# A nanobody against a bacterial ABM domain-containing protein

The target, a bacterial ABM domain-containing protein, has this sequence: MMIITVFRSRLRPGVEPEYQRVARQMSELVRHMGGFVDEKRFTSDDGERVTIVRFNGRENHRAWAEHPDHVGAQQRGRAEFYSWYDISVAEETYGRRFESSLS

The starting binder is this nanobody (VHH): EVQLVESGGGLVQPGGSLRLSCAASGRTISTLSVAWFRQAPGQEREFVAGIQGFGGTTLYADSVRGRFTNSRDNSKNTLYLQMNSLRAEDTAVYYCAASTFLLLRLLLRAGSYDYWGQGTLVTVSS

Computed backbone of the complex, before any changes:
Amino acid sequence: MMIITVFRSRLRPGVEPEYQRVARQMSELVRHMGGFVDEKRFTSDDGERVTIVRFNGRENHRAWAEHPDHVGAQQRGRAEFYSWYDISVAEETYGRRFESSLS
Amino acid sequence: EVQLVESGGGLVQPGGSLRLSCAASGRTISTLSVAWFRQAPGQEREFVAGIQGFGGTTLYADSVRGRFTNSRDNSKNTLYLQMNSLRAEDTAVYYCAASTFLLLRLLLRAGSYDYWGQGTLVTVSS
């Protein structure tokens, strides 16, 4: 069962370099978690950030959600990085990938 | 510009207790990953106990688990090490160390820490 996490956020002014350093540490950590599928990060034109993370299995996702380094980084984010964030965790009901063979 | 000052070392009999203190300045201790290391004569510095910044997860060296308690008091900006059931092999200079947020696996490594105190001597002698 694919578990999809959508993490929307906005950073406080002046924190982007340190935030990026921490985000890189978290990305390196999460890729070694059991059931990790992928992570993709986006920034909108107005500066809102979205991170999408996919895990295979509820237990694998829970292990990441409760990982002490992840929890600590989130607490730091609330204290120092984010103006706000919004997190949604869902089970995937359907998925399809298309890739063009033309370049 | 974080400064750390240890105190509380001394001479104690085996089975005794001591409480070490590390007063921090320059940053709020809750935002720091902090640890105690110790060094006996002729030995490398050895991790004793650490607390991860923000989340507060603690780690202990196997040799001290169950006997030592590492804690912090945010209102006093101070890290404590309560040492109980002391043994002769606990004799060492104890150092307080700090850095910005560290992953748990890095808490154990002396090279991860940017700031160090001067050390306080603990002697356990019968």

The site is helical and centres on the target stretch from Pro68 to Glu80. From the binder's CDR2 loop, Gln52 hydrogen-bonds to target Asp69, and Phe54 lies against target Gln75, Arg76 and Glu80. From CDR3, Phe101 covers target Gly72 and Ala73, while Leu103 and Leu104 gather around target Asp69. Numbering runs sequentially along each chain and follows no antibody scheme.

All structures and binding outcomes here come from computation; none has been measured.

## The aromatic residues around target Gly72

The first candidate is F54W+F101W. It enlarges both binder phenylalanines at the interface: Phe54, on target Gln75, Arg76 and Glu80, and Phe101, on target Gly72 and Ala73. Predicted affinity is higher, and this becomes the best design so far.

Trp54 keeps the old contacts and adds target Gly72 and Ala79. Trp101 extends to target Val22 and Arg76 and hydrogen-bonds to Gln25, although binder Leu104 stops packing against target Asp69. Glycine and alanine leave a low patch on a helix, which the broad indole rings probably cover more fully. The gain cannot be divided between the two substitutions.

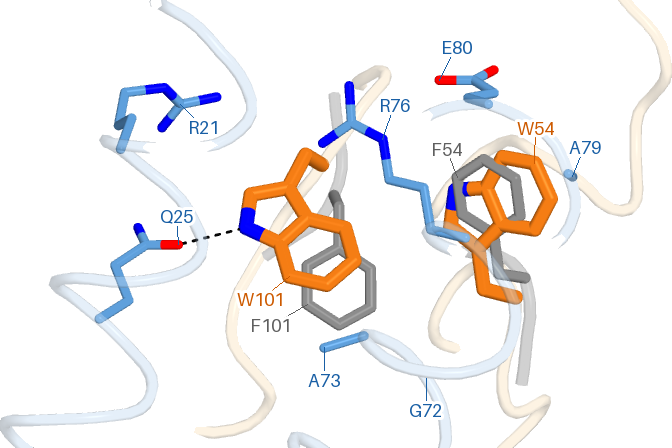
F54W and F101W beside target Gln25, Gly72, Arg76 and Glu80, with old side chains gray, new ones orange and target residues blue. Here and below, any dashes link polar atoms that lie close in one sampled model; some don't hold up in repeat predictions, and the text doesn't count them.

## CDR1 and the patch at target Pro68 and Asp69

Next comes R27K+L104I. In the best design so far, binder Arg27 of CDR1 forms a salt bridge with target Glu80, while Leu104 touches target Pro68 and makes a backbone hydrogen bond to Asp69. The candidate ranks better, and both substitutions carry forward.

Lys27 only grazes target Glu80, and binder Thr57 loses a contact with target Pro68. Ile104, however, keeps the leucine's interactions and regains packing against target Asp69. Branching closer to the backbone may suit this spot enough to offset the losses, though neither substitution is tested alone.

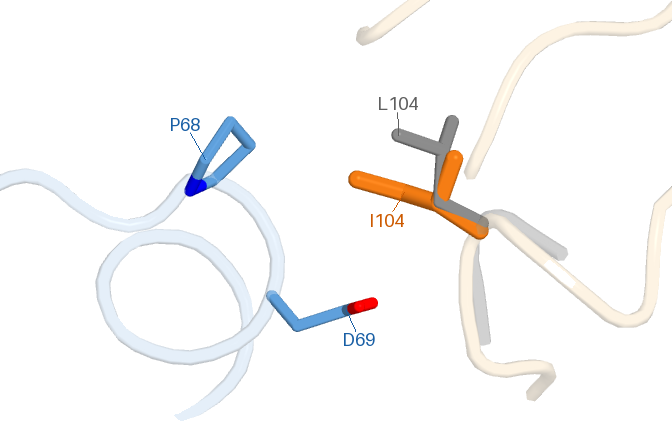
L104I next to target Pro68 and Asp69.

Q52L+G55A changes CDR2, where Gln52 hydrogen-bonds to target Asp69 and Gly55 just brushes target Gly72 and Gln75. The pair has higher predicted affinity and joins the best design so far.

Leu52 gives up the hydrogen bond and rests on target Pro68, Ala55 meets target Pro68 and Val71, and binder Thr57 returns to the proline. A small nonpolar cluster forms around that ring, plausibly worth more than a surface hydrogen bond that competes with water.

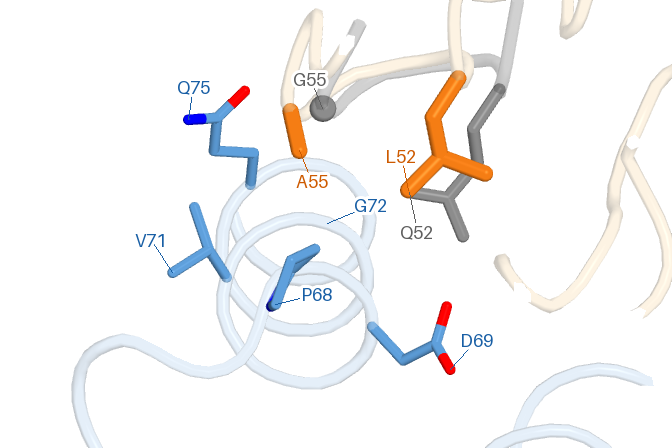
Q52L and G55A with target Pro68, Asp69, Val71, Gly72 and Gln75.

L103R+I104H puts polar side chains into CDR3. Leu103 currently lies against target Gln25 and Asp69, and Ile104 against target Pro68 and Asp69. This ranks far worse and is not kept. No reliable binding pose emerges, so there are no new contacts to read. Arginine could in principle pair with the aspartate, but losing the nonpolar packing may matter more.

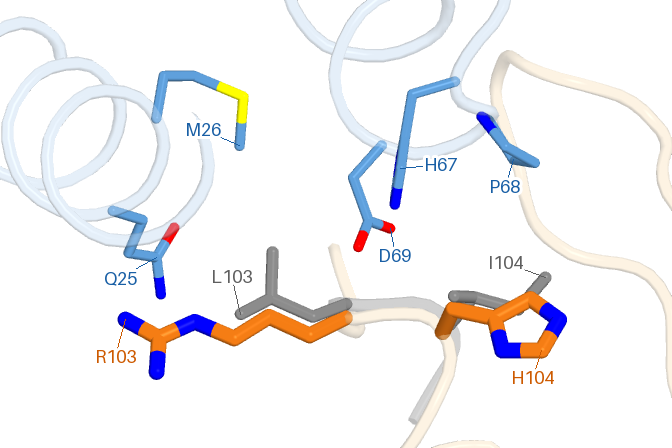
L103R and I104H laid onto the earlier design's pose, near target Gln25, Pro68 and Asp69.

In L52Y+I104V, one binder residue on target Pro68 grows while another shrinks. Predicted affinity is much lower than for the best design so far, and the binder's placement is uncertain. Tyrosine may crowd the proline, or valine, one carbon short of isoleucine, may leave a gap.

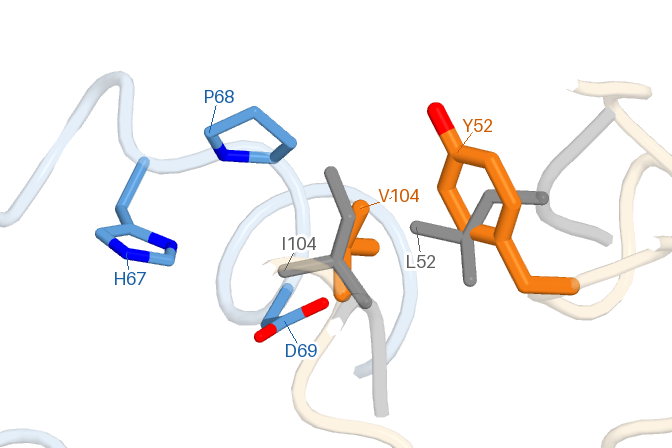
L52Y and I104V by target His67, Pro68 and Asp69.

L52F+I104H places rings at those same two binder positions against target Pro68. It ranks far worse. The complex cannot be modelled with confidence, so I can only suggest that flat, rigid side chains fit here less well than branched aliphatic ones.

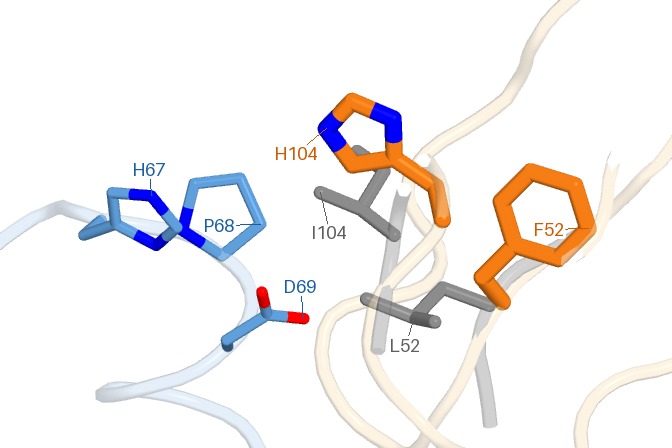
L52F and I104H superimposed on the earlier pose, with target His67, Pro68 and Asp69.

L52G+I104L removes the Leu52 side chain from target Pro68 and returns Ile104, on target Pro68 and Asp69, to leucine. The result is a much lower predicted affinity, without a dependable pose. Leu104 was compatible with binding in earlier models, which casts suspicion on the glycine, although both changes may contribute.

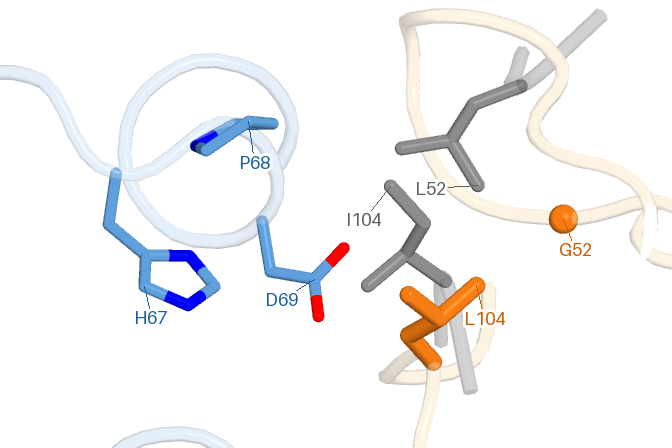
L52G and I104L alongside target His67, Pro68 and Asp69.

## CDR3 toward target Gln25, and its CDR2 neighbours

L52R+W101N replaces binder Leu52, on target Pro68, and Trp101, which spans from target Val22 and Gln25 to Gly72, Ala73 and Arg76. The candidate ranks far worse, and its orientation on the target is unresolved. Asparagine can hydrogen-bond but is probably too short for that span, and arginine brings charge to a nonpolar cluster.

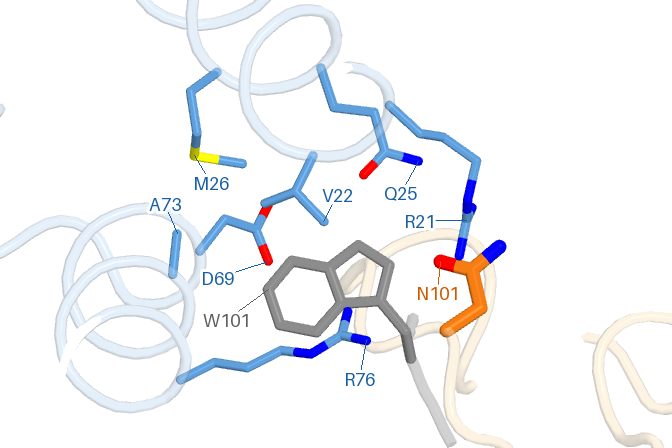
W101N placed on the earlier pose, among target Val22, Gln25, Ala73 and Arg76.

W101I+L103M keeps both CDR3 positions hydrophobic. The outgoing residues share target Gln25, Trp101 through a hydrogen bond and Leu103 through packing. Predicted affinity comes out far lower, with no trustworthy geometry. Hydrophobicity alone seems insufficient, perhaps because isoleucine has neither the breadth of an indole nor its NH donor.

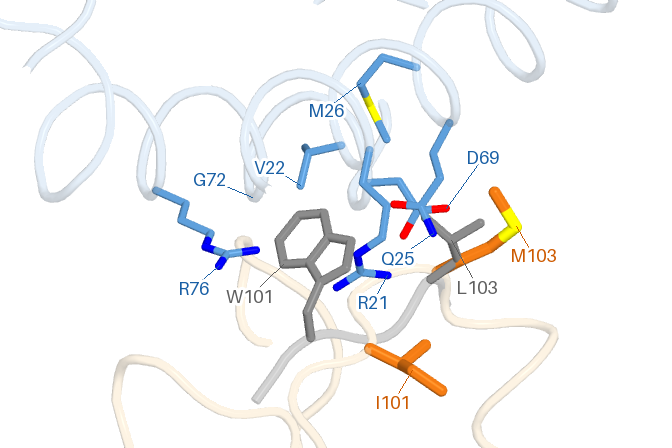
W101I and L103M overlaid on the earlier pose, with target Val22, Gln25, Asp69 and Arg76.

T57V+L103F alters binder Thr57, which touches target Pro68, and Leu103, between target Gln25 and Asp69. This pair ranks much worse, and the model settles on no clear pose. Valine is about the size of threonine, so the bulkier phenylalanine is a reasonable suspect, but the lost hydroxyl could matter too.

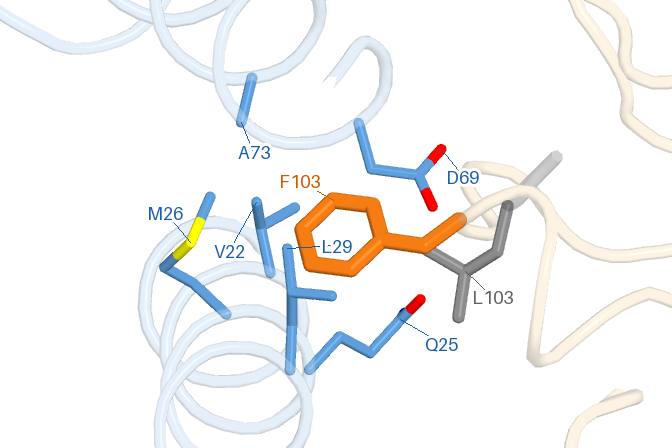
L103F amid target Gln25, Met26, Leu29 and Asp69.

## Both loops along the helix from target Pro68 to Glu80

L52S+W54F trims two CDR2 residues: Leu52 on target Pro68, and Trp54 on target Gly72, Gln75, Arg76, Ala79 and Glu80. Predicted affinity is far lower.

Ser52 makes no consistent contact, and Phe54 holds target Gly72, Gln75 and Arg76 but falls short of Ala79 and Glu80. Binder Ala55 also leaves target Val71, and binder Thr57 leaves target Pro68. Since unchanged neighbours lose contacts, CDR2 appears to seat as a unit.

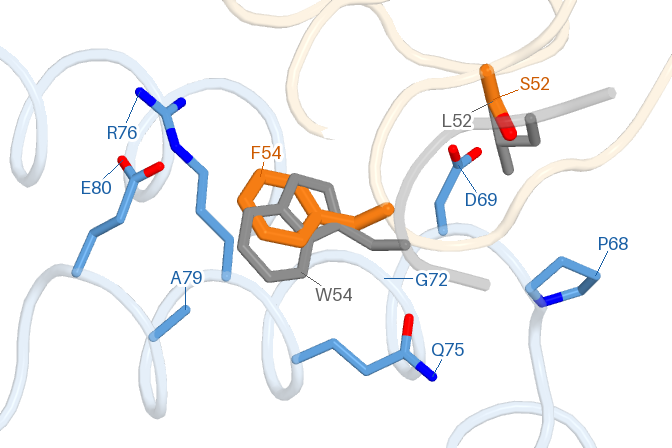
L52S and W54F along target Pro68, Gly72, Gln75, Arg76, Ala79 and Glu80.

W101F+I104V makes two conservative reductions in CDR3, where Trp101 reaches target Val22 and Gln25 and Ile104 covers target Pro68 and Asp69. It ranks far worse and yields no convincing complex. Phenylalanine cannot donate the indole's hydrogen bond, and valine offers less surface, so two modest losses may be adding up.

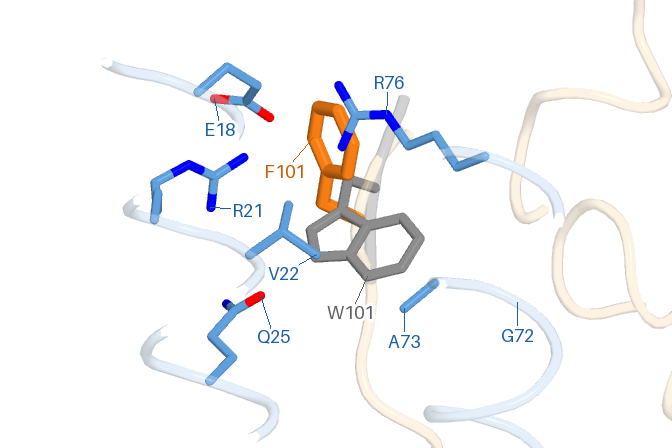
W101F set on the earlier pose, near target Val22, Gln25, Gly72, Ala73 and Arg76.

With L52N+W54L, the binder residue on target Pro68 turns polar, and the one lying between target Gly72 and Glu80 turns aliphatic. Much lower predicted affinity follows, and the pose is too doubtful to interpret. Leucine presumably covers less helix than tryptophan, while asparagine offers the proline little nonpolar surface.

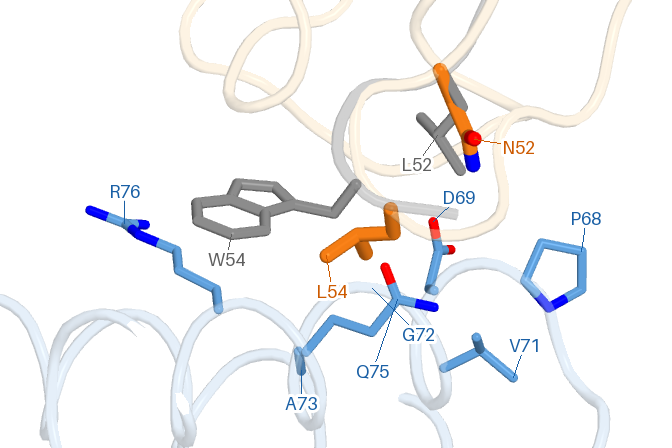
L52N and W54L mapped onto the earlier pose, with target Pro68, Gly72, Gln75 and Arg76.

## Around target Asp69

L102D+I104A changes binder Leu102, which only skims target Asp69, and Ile104, which packs there and on target Pro68. The candidate ranks far worse, with no reliable placement. An added carboxylate may repel the target aspartate, and alanine would remove most of the isoleucine's packing surface.

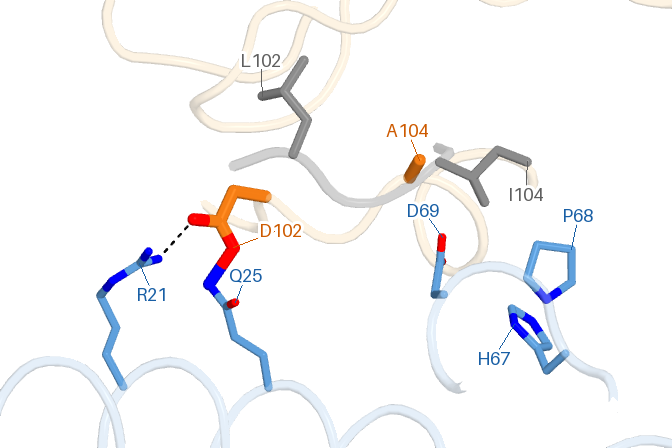
L102D and I104A with target Arg21, Gln25, Pro68 and Asp69.

L52K+I104L puts a positive charge where binder Leu52 meets target Pro68, and restores leucine where Ile104 meets target Pro68 and Asp69. Its predicted affinity is much lower.

Lys52 does form a salt bridge with target Asp69, and packs against both it and Pro68. But Leu104 loses packing on that aspartate while keeping the backbone hydrogen bond, and binder Ala55 comes off target Val71. A surface ion pair probably does not repay the cost of desolvation and the looser fit nearby.

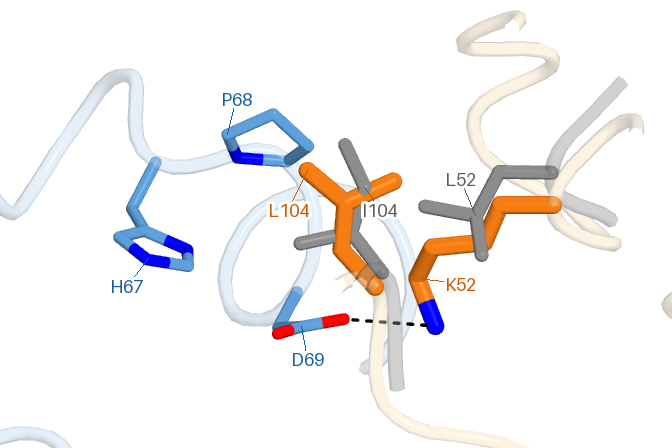
L52K and I104L beside target His67, Pro68 and Asp69.

## The surface between target Gln25 and Arg76

W54Y+W101I exchanges both binder tryptophans, each of which contacts target Gly72 and Arg76. This ranks much worse than the best design so far. Without a credible pose, contacts cannot explain the result, though smaller side chains would be expected to cover less of the helix.

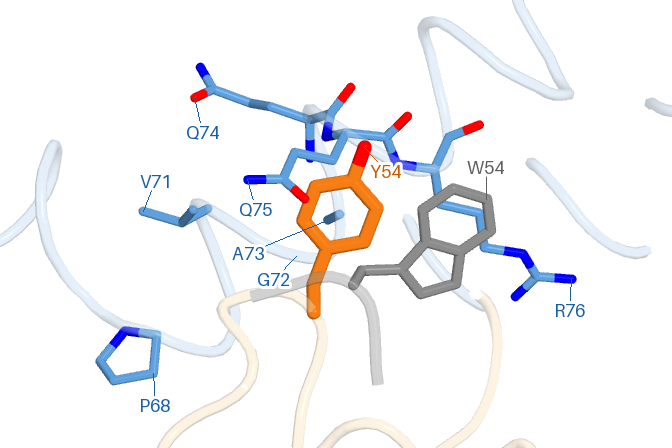
W54Y laid onto the earlier pose, by target Val71, Gly72, Gln75 and Arg76.

L102I+L103W modifies binder Leu102, at the fringe of target Asp69, and Leu103, against target Gln25 and Asp69. Here predicted affinity is far lower.

Ile102 remains marginal, while Trp103 keeps the leucine's partners and adds target Met26 and Leu29. Meanwhile binder Trp101 loses target Val22, Arg76 and its hydrogen bond to Gln25. The new indole seems to displace the existing one, gaining its own contacts at the expense of more valuable ones.

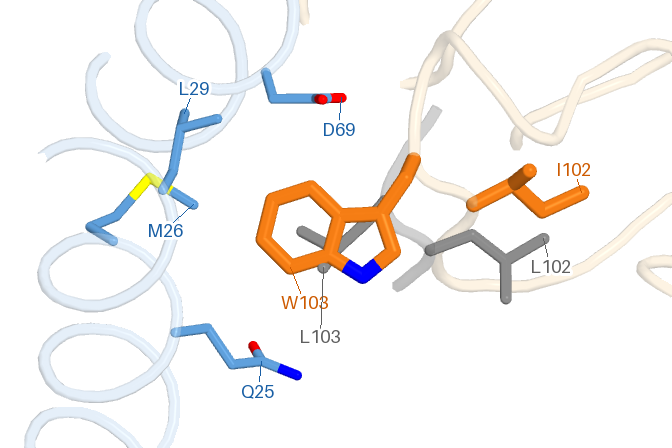
L102I and L103W with target Gln25, Met26, Leu29 and Asp69.

L52F+W101F substitutes phenylalanine for binder Leu52, on target Pro68, and for Trp101, which links target Gln25 to Arg76. The pair ranks far worse, and its binding geometry is undetermined. The same ring may be too bulky at the first position and too small at the second.

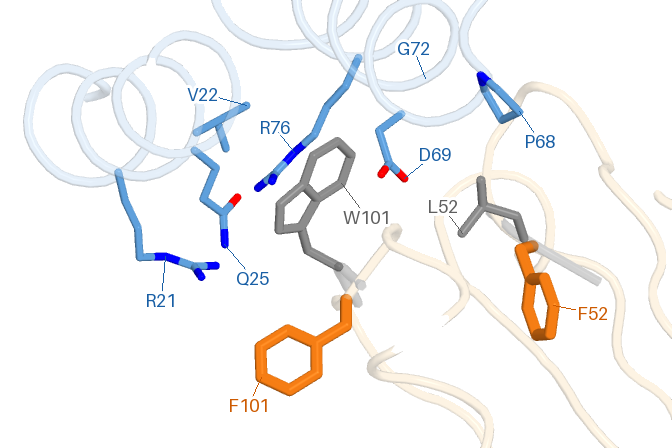
L52F and W101F superimposed on the earlier pose, with target Val22, Gln25, Pro68 and Arg76.

## The whole interface

The best design overall is the third candidate, carrying R27K+Q52L+F54W+G55A+F101W+L104I. It ranks far better than the starting nanobody, and its interface is predicted with confidence.

Its sequence is: EVQLVESGGGLVQPGGSLRLSCAASGKTISTLSVAWFRQAPGQEREFVAGILGWAGTTLYADSVRGRFTNSRDNSKNTLYLQMNSLRAEDTAVYYCAASTWLLIRLLLRAGSYDYWGQGTLVTVSS

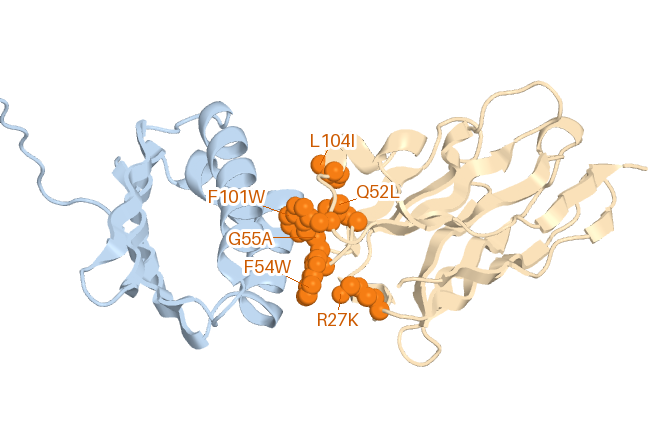
The final complex, with the target pale blue, the binder pale orange and side chains that differ from the start as orange spheres.

The predictions favor broad aromatic side chains over the helix surface around target Gly72. Binder Trp54 extends toward target Ala79 and Glu80, while Trp101 reaches across to target Val22 and hydrogen-bonds to Gln25. Around target Pro68 and Asp69, they favor compact, mostly nonpolar binder residues: Leu52, Ala55 and Thr57 from CDR2, and Leu103 and Ile104 from CDR3, with the backbone hydrogen bond from Ile104 preserved.

They disfavor designs that shrink either tryptophan, put a polar, charged, aromatic or tiny residue at binder position 52, enlarge position 103, or replace Ile104 with a smaller or polar residue. Because substitutions were always paired, these preferences for individual positions are inferences. Taken together, they favor close nonpolar fit over adding a charged partner for target Asp69, and over extra bulk that disturbs binder Trp101.